The target was a DUF4136 domain-containing protein from Vibrio, and the sequence used may represent a single domain of it.

Target sequence: MKKSVFSMAAFLSALFVSGCTTSTVPHQQSPLDFGVVSSGDGQLFQSVSTFAWHELSGTAVVKDKQLAQNASQLYHALVEAQMLDKGYRLVSNPLDADVLMIVAIAQQSEITDTDIFAKTMLSTGILPVDKDGEAVEKGSLYVAAFSSHADLQDESVQPIWKALAQRPMETDVDEKSQQLLAENLVHRMMGTIPTLQP

Starting binder, a helical miniprotein of 86 residues: SLELLERVSKFLEELQKIKEEAEKNGDKKKAEKTANFIQQAEQGRKYFLANLEQAKGEKSKKKYAKEYKKQLDGQIKVAKEKGIVN

Predicted starting complex, target first:
């Protein structure tokens, strides 16, 4: 499975980060179970009104093919809903879209955090453990937006926006709760994509 | 845990010097790439410290340290592979 959809790091807009040191993190981290990080300049969406799915969207580095298919369907639906809620329009022909969206899914046993960081330049930093303190396998969700006018055969092409979310692969929560968690996770990931004004 | 915190502090110090030199030389791409490594290493340290504070004993602390070591080693490895550090 090739990973060109995870291409190249994008830099957060701030070149100077001295005011954003670790000392600013709230003591309570509800999210030892979840990590979200995003990168991208919202101003690059000023001329964007339409989106389509990139043909490579739905790449999954996951052992179980059925799990991969189910997760892909879920996250495509959730990301699509977020884009629609923000006022963007889905078009059927990618050539008519202003941006091409990609989701990709990974399981820690199939791709390491180091490899994800090398490919995306994103790391959430979470270190989830179970009640006994044993490391818990993470699942990863990558979402990116590419300008439709970029040469996507060029592996140096950077998305205009990208995000990584990670959470424990296995939970003891029911299906409805897992759905709500996934919805909330995608919402947080996409919070830096601007909402279009009517 | 103290050894790992010293390692990440040394890594951050080196990255900061490299970022400042890139800024001084007007190399915006290198400065931005280096700042991303700084941000990711700082975020990893933050979560590690939070996990240590919540840990319910030395056994759990050792397990957190093992996982953090993997993360930090990986970040250092990627920084070397991309030519940011030696």
């Amino acid at each position: 499975m090739k990973k060109s959809v995870f291409s190249m790091a994008a830099f957060l807009s701030a070149l100077f980060v001295s005011g954003c040191t670790t000392s600013t993190v709230p003591h309570q981290q509800s999210p030892l179970d979840f990590g979200v990080v995003s990168s991208g300049d919202g101003q690059l969406f000023q001329s964007v009104s339409t989106f389509a799915w990139h043909e490579l969207s739905g790449t999954a580095v996951v052992k179980d093919k059925q799990l991969a298919q189910n997760a892909s369907q879920l996250y495509h639906a959730l990301v699509e809903a977020q884009m629609l809620d923000k006022g963007y329009r889905l078009v059927s022909n990618p050539l008519d879209a202003d941006v091409l969206m990609i989701v990709a899914i990974a399981q820690q046993s199939e791709i390491t955090d180091t490899d994800i960081f090398a490919k995306t330049m994103l790391s959430t930093g979470i270190l989830p453990v179970d009640k006994d303190g044993e490391a818990v396998e993470k699942g990863s969700l990558y979402v990116a937006a590419f300008s439709s006018h970029a040469d996507l055969q060029d592996e140096s092409v950077q998305p205009i926006w990208k995000a990584l979310a990670q959470r424990p692969m296995e939970t003891d929560v029911d299906e409805k709760s897992q759905q709500l968690l996934a919805e909330n996770l995608v919402h947080r990931m996409m919070g830096t994509i601007p909402t279009l004004q009517p | 845990s103290l050894e790992l915190l010293e390692r990440v502090s040394k890594f951050l110090e080196e990255l900061q010097k490299i970022k400042e030199e890139a800024e001084k030389n007007g190399d915006k791409k290198k400065a931005e790439k280096t700042a991303n490594f700084i941000q990711q290493a700082e975020q990893g340290r933050k979560y590690f410290l939070a996990n240590l504070e919540q840990a319910k004993g030395e056994k759990s602390k050792k397990k957190y340290a093992k996982e953090y070591k993997k993360q930090l080693d990986g970040q250092i490895k990627v920084a070397k592979e991309k030519g940011i550090v030696n």

The site comprised a target helix bearing Phe117 and Ala118 and the long loop that follows it, from Met121 to Ala135. This loop offered nonpolar side chains, including Ile126, Leu127 and Val129, along with exposed backbone groups. Nearby on the target lay a loop containing Leu32 and Phe34 and a strand containing Val37, Ser38 and Ser39. The binder faced this surface with its second and third helices.

All structures and outcomes described here were computed, and none was measured in an assay. Each variant was built on, and compared with, the best design up to that point, termed the baseline.

Next to the starting baseline, the F37I variant was predicted to bind the target far better. In the binder's second helix, Phe37 had rested against target Phe117 and Met121, and isoleucine kept both partners. The changes lay around it: binder Asn36 moved its hydrogen bond from the backbone of target Met121 to target Ser39, while binder Gln40 took over that backbone and exchanged target Phe117 for Val37. The smaller, branched side chain may have let the helix settle more comfortably against this nonpolar patch. F37I was carried forward.

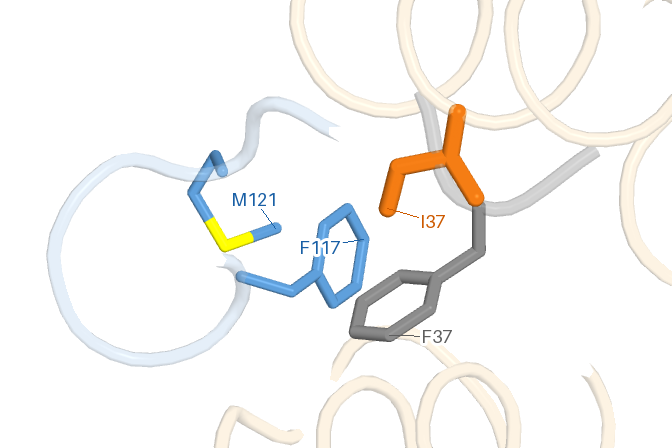
F37I beside target Phe117 and Met121, with the old side chain in gray, the new one in orange and target residues in blue. Dashes in these pictures mark polar contacts in a single prediction; a bond that most other predictions lack is treated as absent in the text.

The K82I mutation made the binder's predicted binding far worse. Lys82, in the third helix, had lain against target Ala118 and Met121 and formed a hydrogen bond to the Ala118 backbone. Isoleucine retained only the Met121 contact, and the binder shifted on the target. Lysine combines a long aliphatic stem with a terminal hydrogen-bond donor, and a shorter, wholly nonpolar residue probably could not fill both roles. Lys82 was kept.

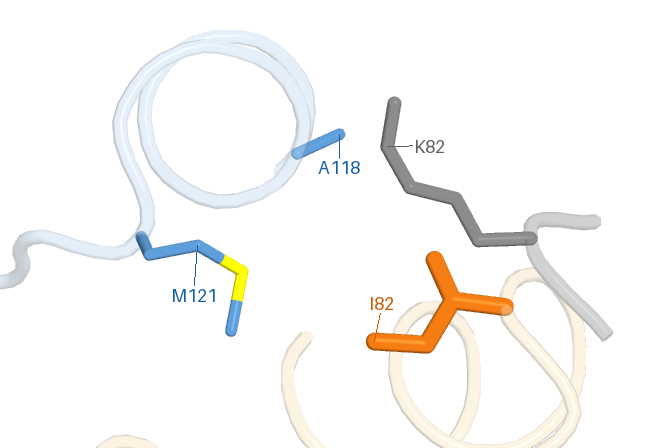
K82I with target Ala118 and Met121.

The modeled interface of K70T was worse than that of the baseline. Lys70, also in the third helix, had only grazed target Thr114, and threonine made no consistent contact. Elsewhere, binder Gln75 lost a hydrogen bond to target Ser123, and binder Gln71 gained contact with target Leu127. The contacts at position 70 did not themselves explain the decline, and the mutation was dropped.

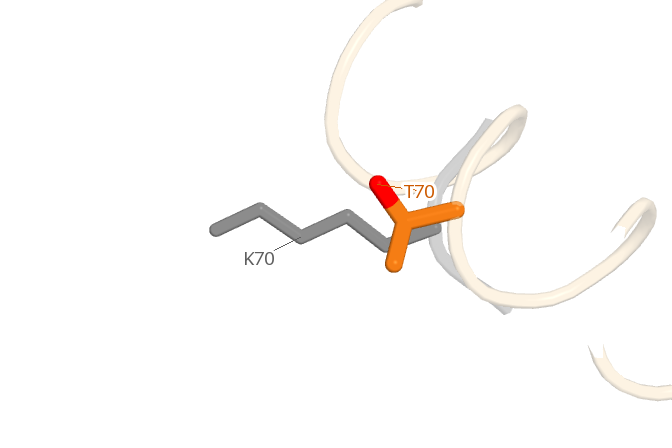
K70T, with no target residue near enough to be drawn.

Against the target, the Y47S form was predicted to perform far worse than the baseline. From the second helix, Tyr47 had bridged two target loops, contacting Leu32, Gly125 and Ile126 and hydrogen bonding to the Phe34 backbone. Serine merely brushed target Gly125 and Ile126. Although it also carries a hydroxyl, it presumably lacked the reach to form the same bond and the surface to replace the ring.

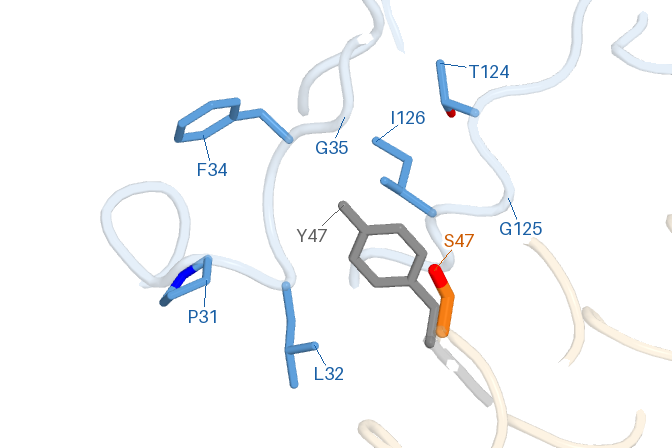
Y47S among target residues including Leu32, Phe34, Gly125 and Ile126.

Modeling suggested that, upon Y47K, the binder lost much of its affinity for the target. Lysine was long enough to lie along target Thr124, Gly125 and Ile126, but it reproduced neither the Leu32 contact nor the bond to Phe34. Taken with the serine variant, this implied that neither length nor a hydroxyl alone could stand in for tyrosine. The baseline retained Tyr47.

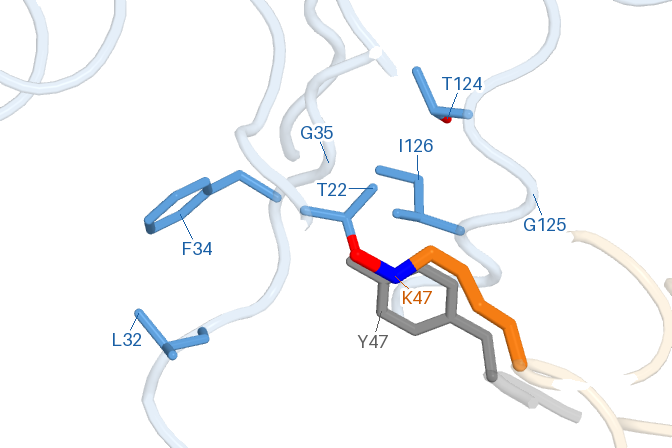
Y47K among target residues including Leu32, Phe34, Thr124, Gly125 and Ile126.

Compared with the baseline, the Q40A variant was expected to bind the target better. Gln40, in the second helix, had touched target Val37 and Leu122 and bonded to the backbones of Met121 and Ser123. Alanine gave these up and sat against target Phe117. Several binder neighbors then made new contacts: Asn36 with target Met121, Gln39 with the backbone of target Ser38, and Gln43 with target Val37. A small side chain may have allowed this part of the helix to approach more closely, outweighing the hydrogen bonds lost here and at binder Asn51 and Gln75. Q40A joined F37I in the baseline.

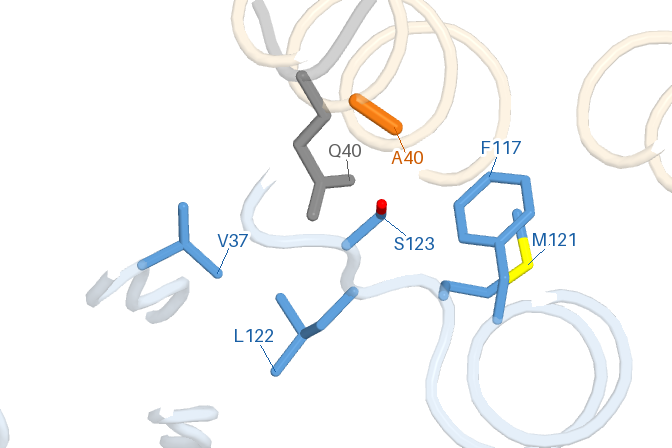
Q40A with target Val37, Phe117, Met121, Leu122 and Ser123.

Q75Y made little difference to predicted binding. Gln75, in the third helix, had contacted target Phe117, and tyrosine preserved this while adding packing and a hydrogen bond with target Ser123. However, binder Gln39 and Gln43 lost their hold on the target strand, so gains and losses may have canceled. The mutation was not adopted.

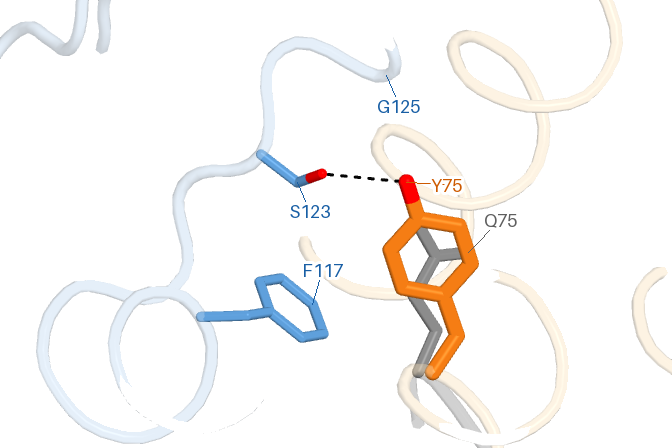
Q75Y with target Phe117, Ser123 and Gly125.

The computed interface of E67D was about equal to that of the baseline. Glu67, in the third helix, had leaned on target Ala135, whereas the shorter aspartate only skimmed Ala135 and Leu127. With the charge preserved, this small contact appeared to matter little, and Glu67 stayed.

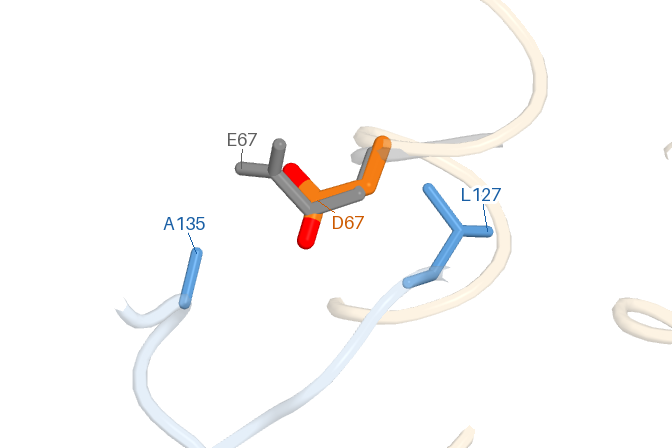
E67D with target Leu127 and Ala135.

The form combining N36F, G44H and N51W performed far worse than the baseline in the predictions. All three positions lay in the second helix. Phe36 contacted target Ser39, Met121 and Lys162 but lacked the asparagine's hydrogen bond to Ser39. His44 bonded to target Ser123, where glycine had scarcely met the target, and Trp51 turned glancing contacts into packing against target Leu32, Leu127 and Pro128. Meanwhile, binder Tyr47 lost its bond to target Phe34, and binder Gln39 and Gln43 lost their strand contacts. The added bulk may have disturbed the existing fit, although no single mutation could be blamed. None was kept.

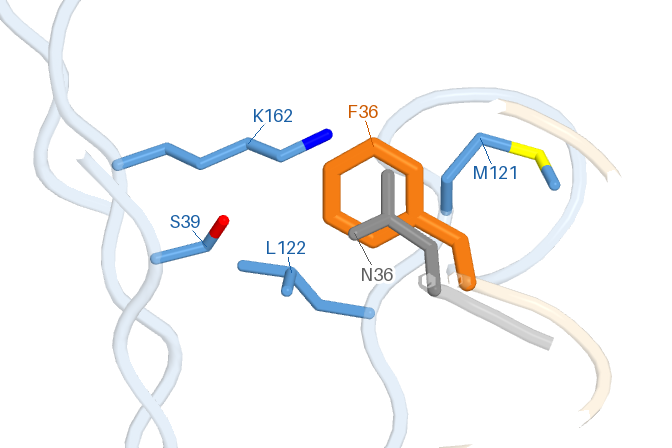
N36F with target Ser39, Met121, Leu122 and Lys162.

With Y47A, Y64I and Q71Y together, modeling suggested that the binder lost affinity. Ala47 touched only target Leu127, forfeiting the tyrosine's bridge between loops. In the third helix, position 64 moved from target Val129 to Gly133, and Tyr71 replaced the glutamine's bond to the target Gly125 backbone with one to Ser123, also reaching Leu127. Binder Asn51 and Ser60 gained hydrogen bonds to the target backbone. The decline agreed with the earlier replacements of Tyr47, but the three effects could not be separated, and the baseline stood.

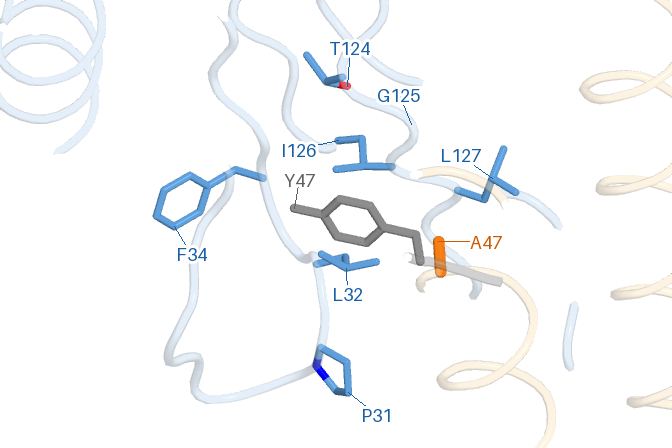
Y47A among target residues including Leu32, Phe34, Gly125, Ile126 and Leu127.

Next to the baseline, the variant carrying A40D, F48V and Q71T was predicted to bind far worse. Previously, binder Ala40 had met target Phe117, binder Phe48 in the second helix had lightly touched target Leu127, and binder Gln71 had bonded to the target Gly125 backbone. The variant could not be placed reliably on the target, leaving its contacts unknown. Burying a carboxylate beside a phenyl ring is generally costly, which offered one possible cause, but the other mutations may also have contributed. The set was discarded.

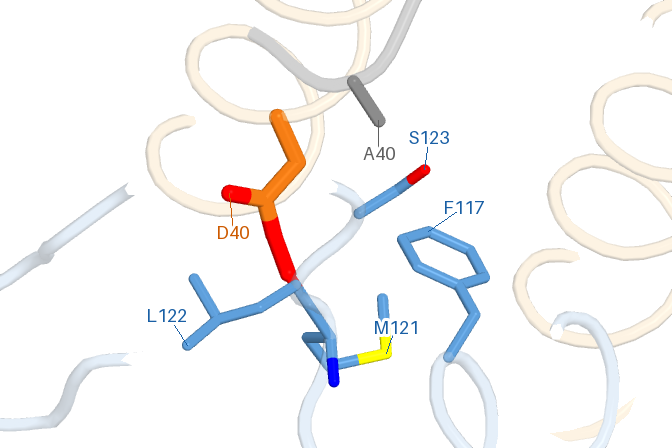
A40D with target Phe117, Met121, Leu122 and Ser123.

Introducing Q43N, N51Y and Q71M left predicted binding about the same. In the second helix, Asn43 bonded to the backbone of target Ser123, where glutamine had used that of Thr124, and Tyr51 reached target Val129. Met71 gave up the hydrogen bond to target Gly125 but lay against both Gly125 and Leu127. Binder Ala50 lost contact with target Leu32, while binder Tyr64 and Glu67 gained target Leu127. These exchanges appeared to balance, and the baseline was unchanged.

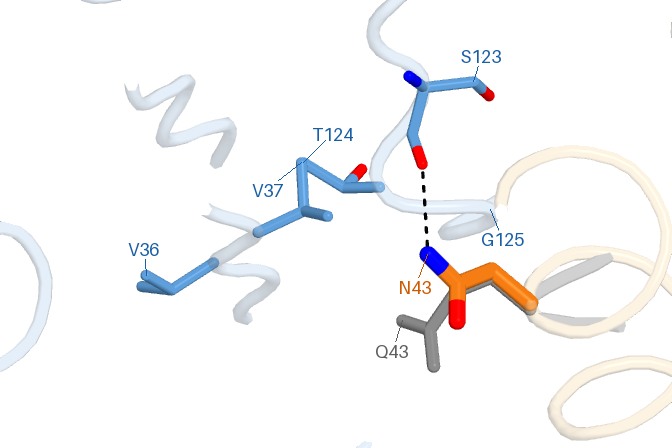
Q43N, from the triple variant, with target Val36, Val37, Ser123, Thr124 and Gly125.

For Q43S, the predicted interface was comparable to that of the baseline. Serine preserved the hydrogen bond to the target Thr124 backbone but not the glutamine's packing against Val37 and Thr124. A short polar residue thus seemed sufficient here, though it offered no advantage and was not retained.

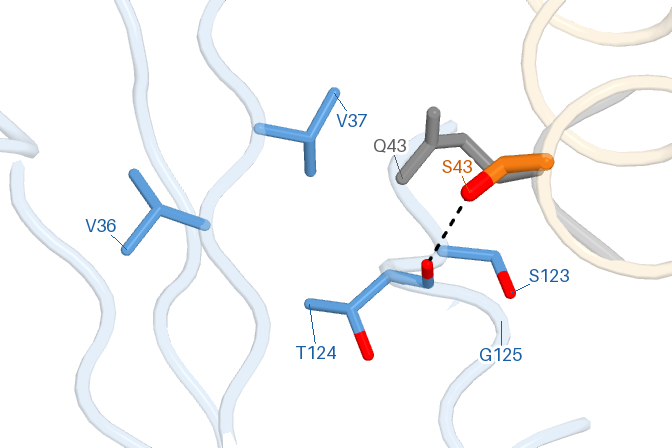
Q43S with target Val36, Val37, Ser123, Thr124 and Gly125.

Against the target, the form with Q43N alone was computed to perform on a par with the baseline. Asparagine again moved the hydrogen bond to the target Ser123 backbone while staying against Thr124, and binder Gln39 took over the contact with target Val37. Either backbone partner apparently served, and the baseline remained as it was.

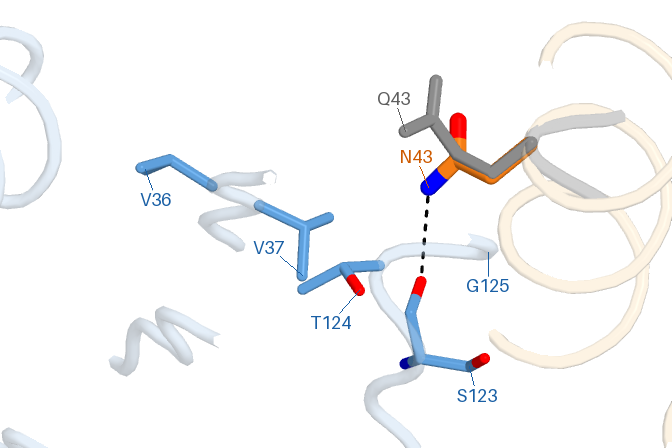
Q43N as a single mutation, with target Val36, Val37, Ser123, Thr124 and Gly125.

Modeling indicated that A50S cost the binder affinity. Ala50, in the second helix, had nestled against target Leu32, which serine hardly touched. Binder Tyr47 also lost its bond to target Phe34, and binder Gln39 and Gln43 lost their contacts with the target strand. A hydroxyl was probably a poor match for the leucine surface and may have unsettled the tyrosine one turn away. Ala50 was kept.

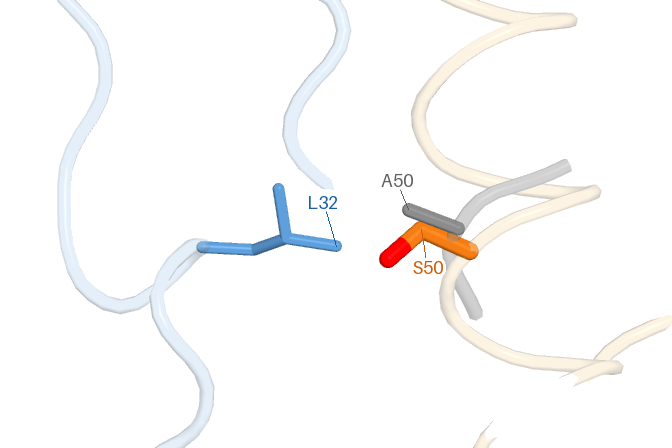
A50S with target Leu32.

Relative to the baseline, the V78I variant was expected to bind about equally well. Val78, in the third helix, had covered target Phe117 and Ala118, and isoleucine extended this to Thr114. The site seemed to accommodate the extra carbon without rewarding it, so valine remained.

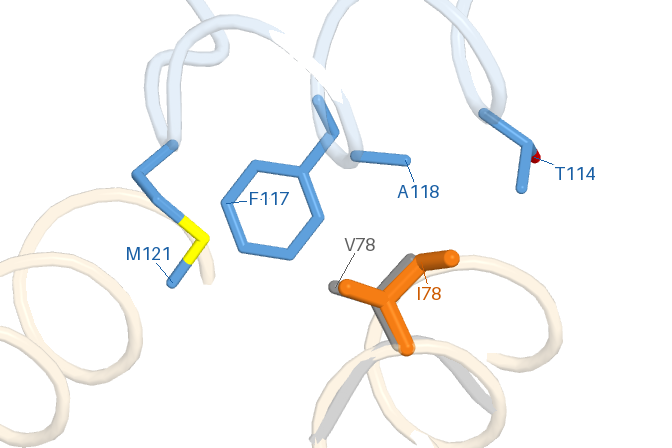
V78I with target Thr114, Phe117, Ala118 and Met121.

Together, N36L, Q43N and K63V improved predicted binding. Leu36 stayed against target Met121 without the asparagine's bond to Ser39, and Asn43 again bonded to the target Ser123 backbone. In the third helix, Lys63 had formed a salt bridge with target Glu134 and a hydrogen bond to the Asp132 backbone, whereas valine simply rested on target Gly133. Binder Gln39 gained contact with target Val37, and binder Tyr64 with target Leu127. Because Q43N alone had been neutral, the gain plausibly involved one or both nonpolar substitutions, but neither was tested separately. All three mutations were carried forward.

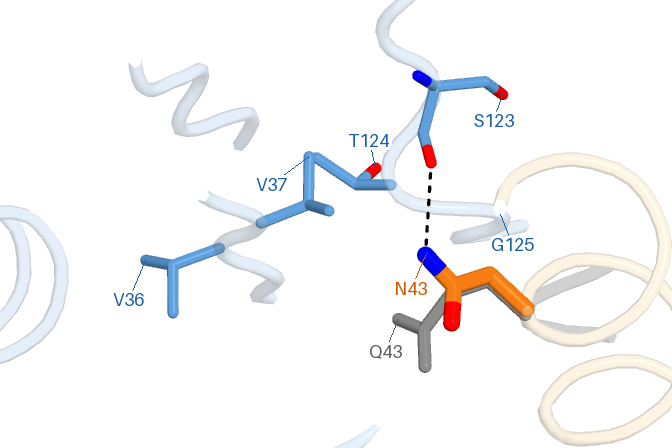
Q43N, from the variant also carrying N36L and K63V, with target Val36, Val37, Ser123, Thr124 and Gly125.

The best design overall carried N36L, F37I, Q40A, Q43N and K63V. It was predicted to bind far better than the starting design, and its interface was modeled with confidence.

Final sequence: SLELLERVSKFLEELQKIKEEAEKNGDKKKAEKTALIIQAAENGRKYFLANLEQAKGEKSKKVYAKEYKKQLDGQIKVAKEKGIVN

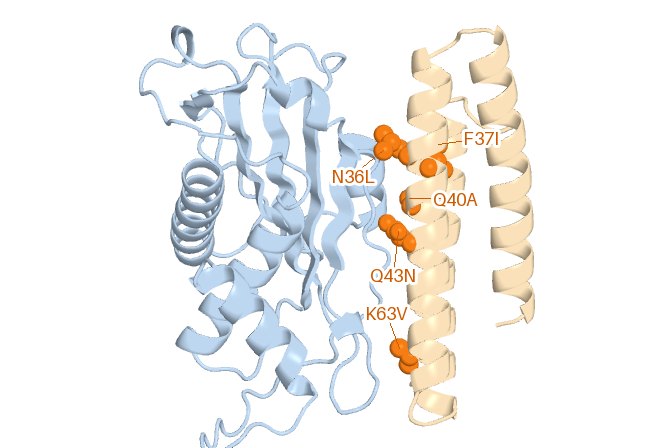
The final complex, with the target in pale blue, the binder in pale orange and side chains that differ from the start as orange spheres.

Taken together, the predictions favored compact nonpolar binder residues against the target patch of Phe117, Ala118 and Met121: isoleucine at 37, alanine at 40, and valine or isoleucine at 78. They also favored two binder residues that combined packing with a hydrogen bond to the target backbone, Tyr47 between the two loops and Lys82 at the target helix. Alanine was preferred to serine at binder position 50, facing target Leu32, and lysine to threonine at 70, for reasons that remained unclear. Binder position 43 accepted each of the three polar residues examined, all of which reached the loop backbone, while 67 and 75 each tolerated the one substitution tried. Binder Leu36 and Val63 were supported only as part of a combination.

The predictions argued against replacing binder Tyr47 or Lys82, against placing a polar group at 50 or possibly a charge at 40, and against enlarging several second-helix residues at once. Additional contacts or hydrogen bonds did not reliably improve predicted binding, which appeared to depend more on side chains sized to fit the target surface.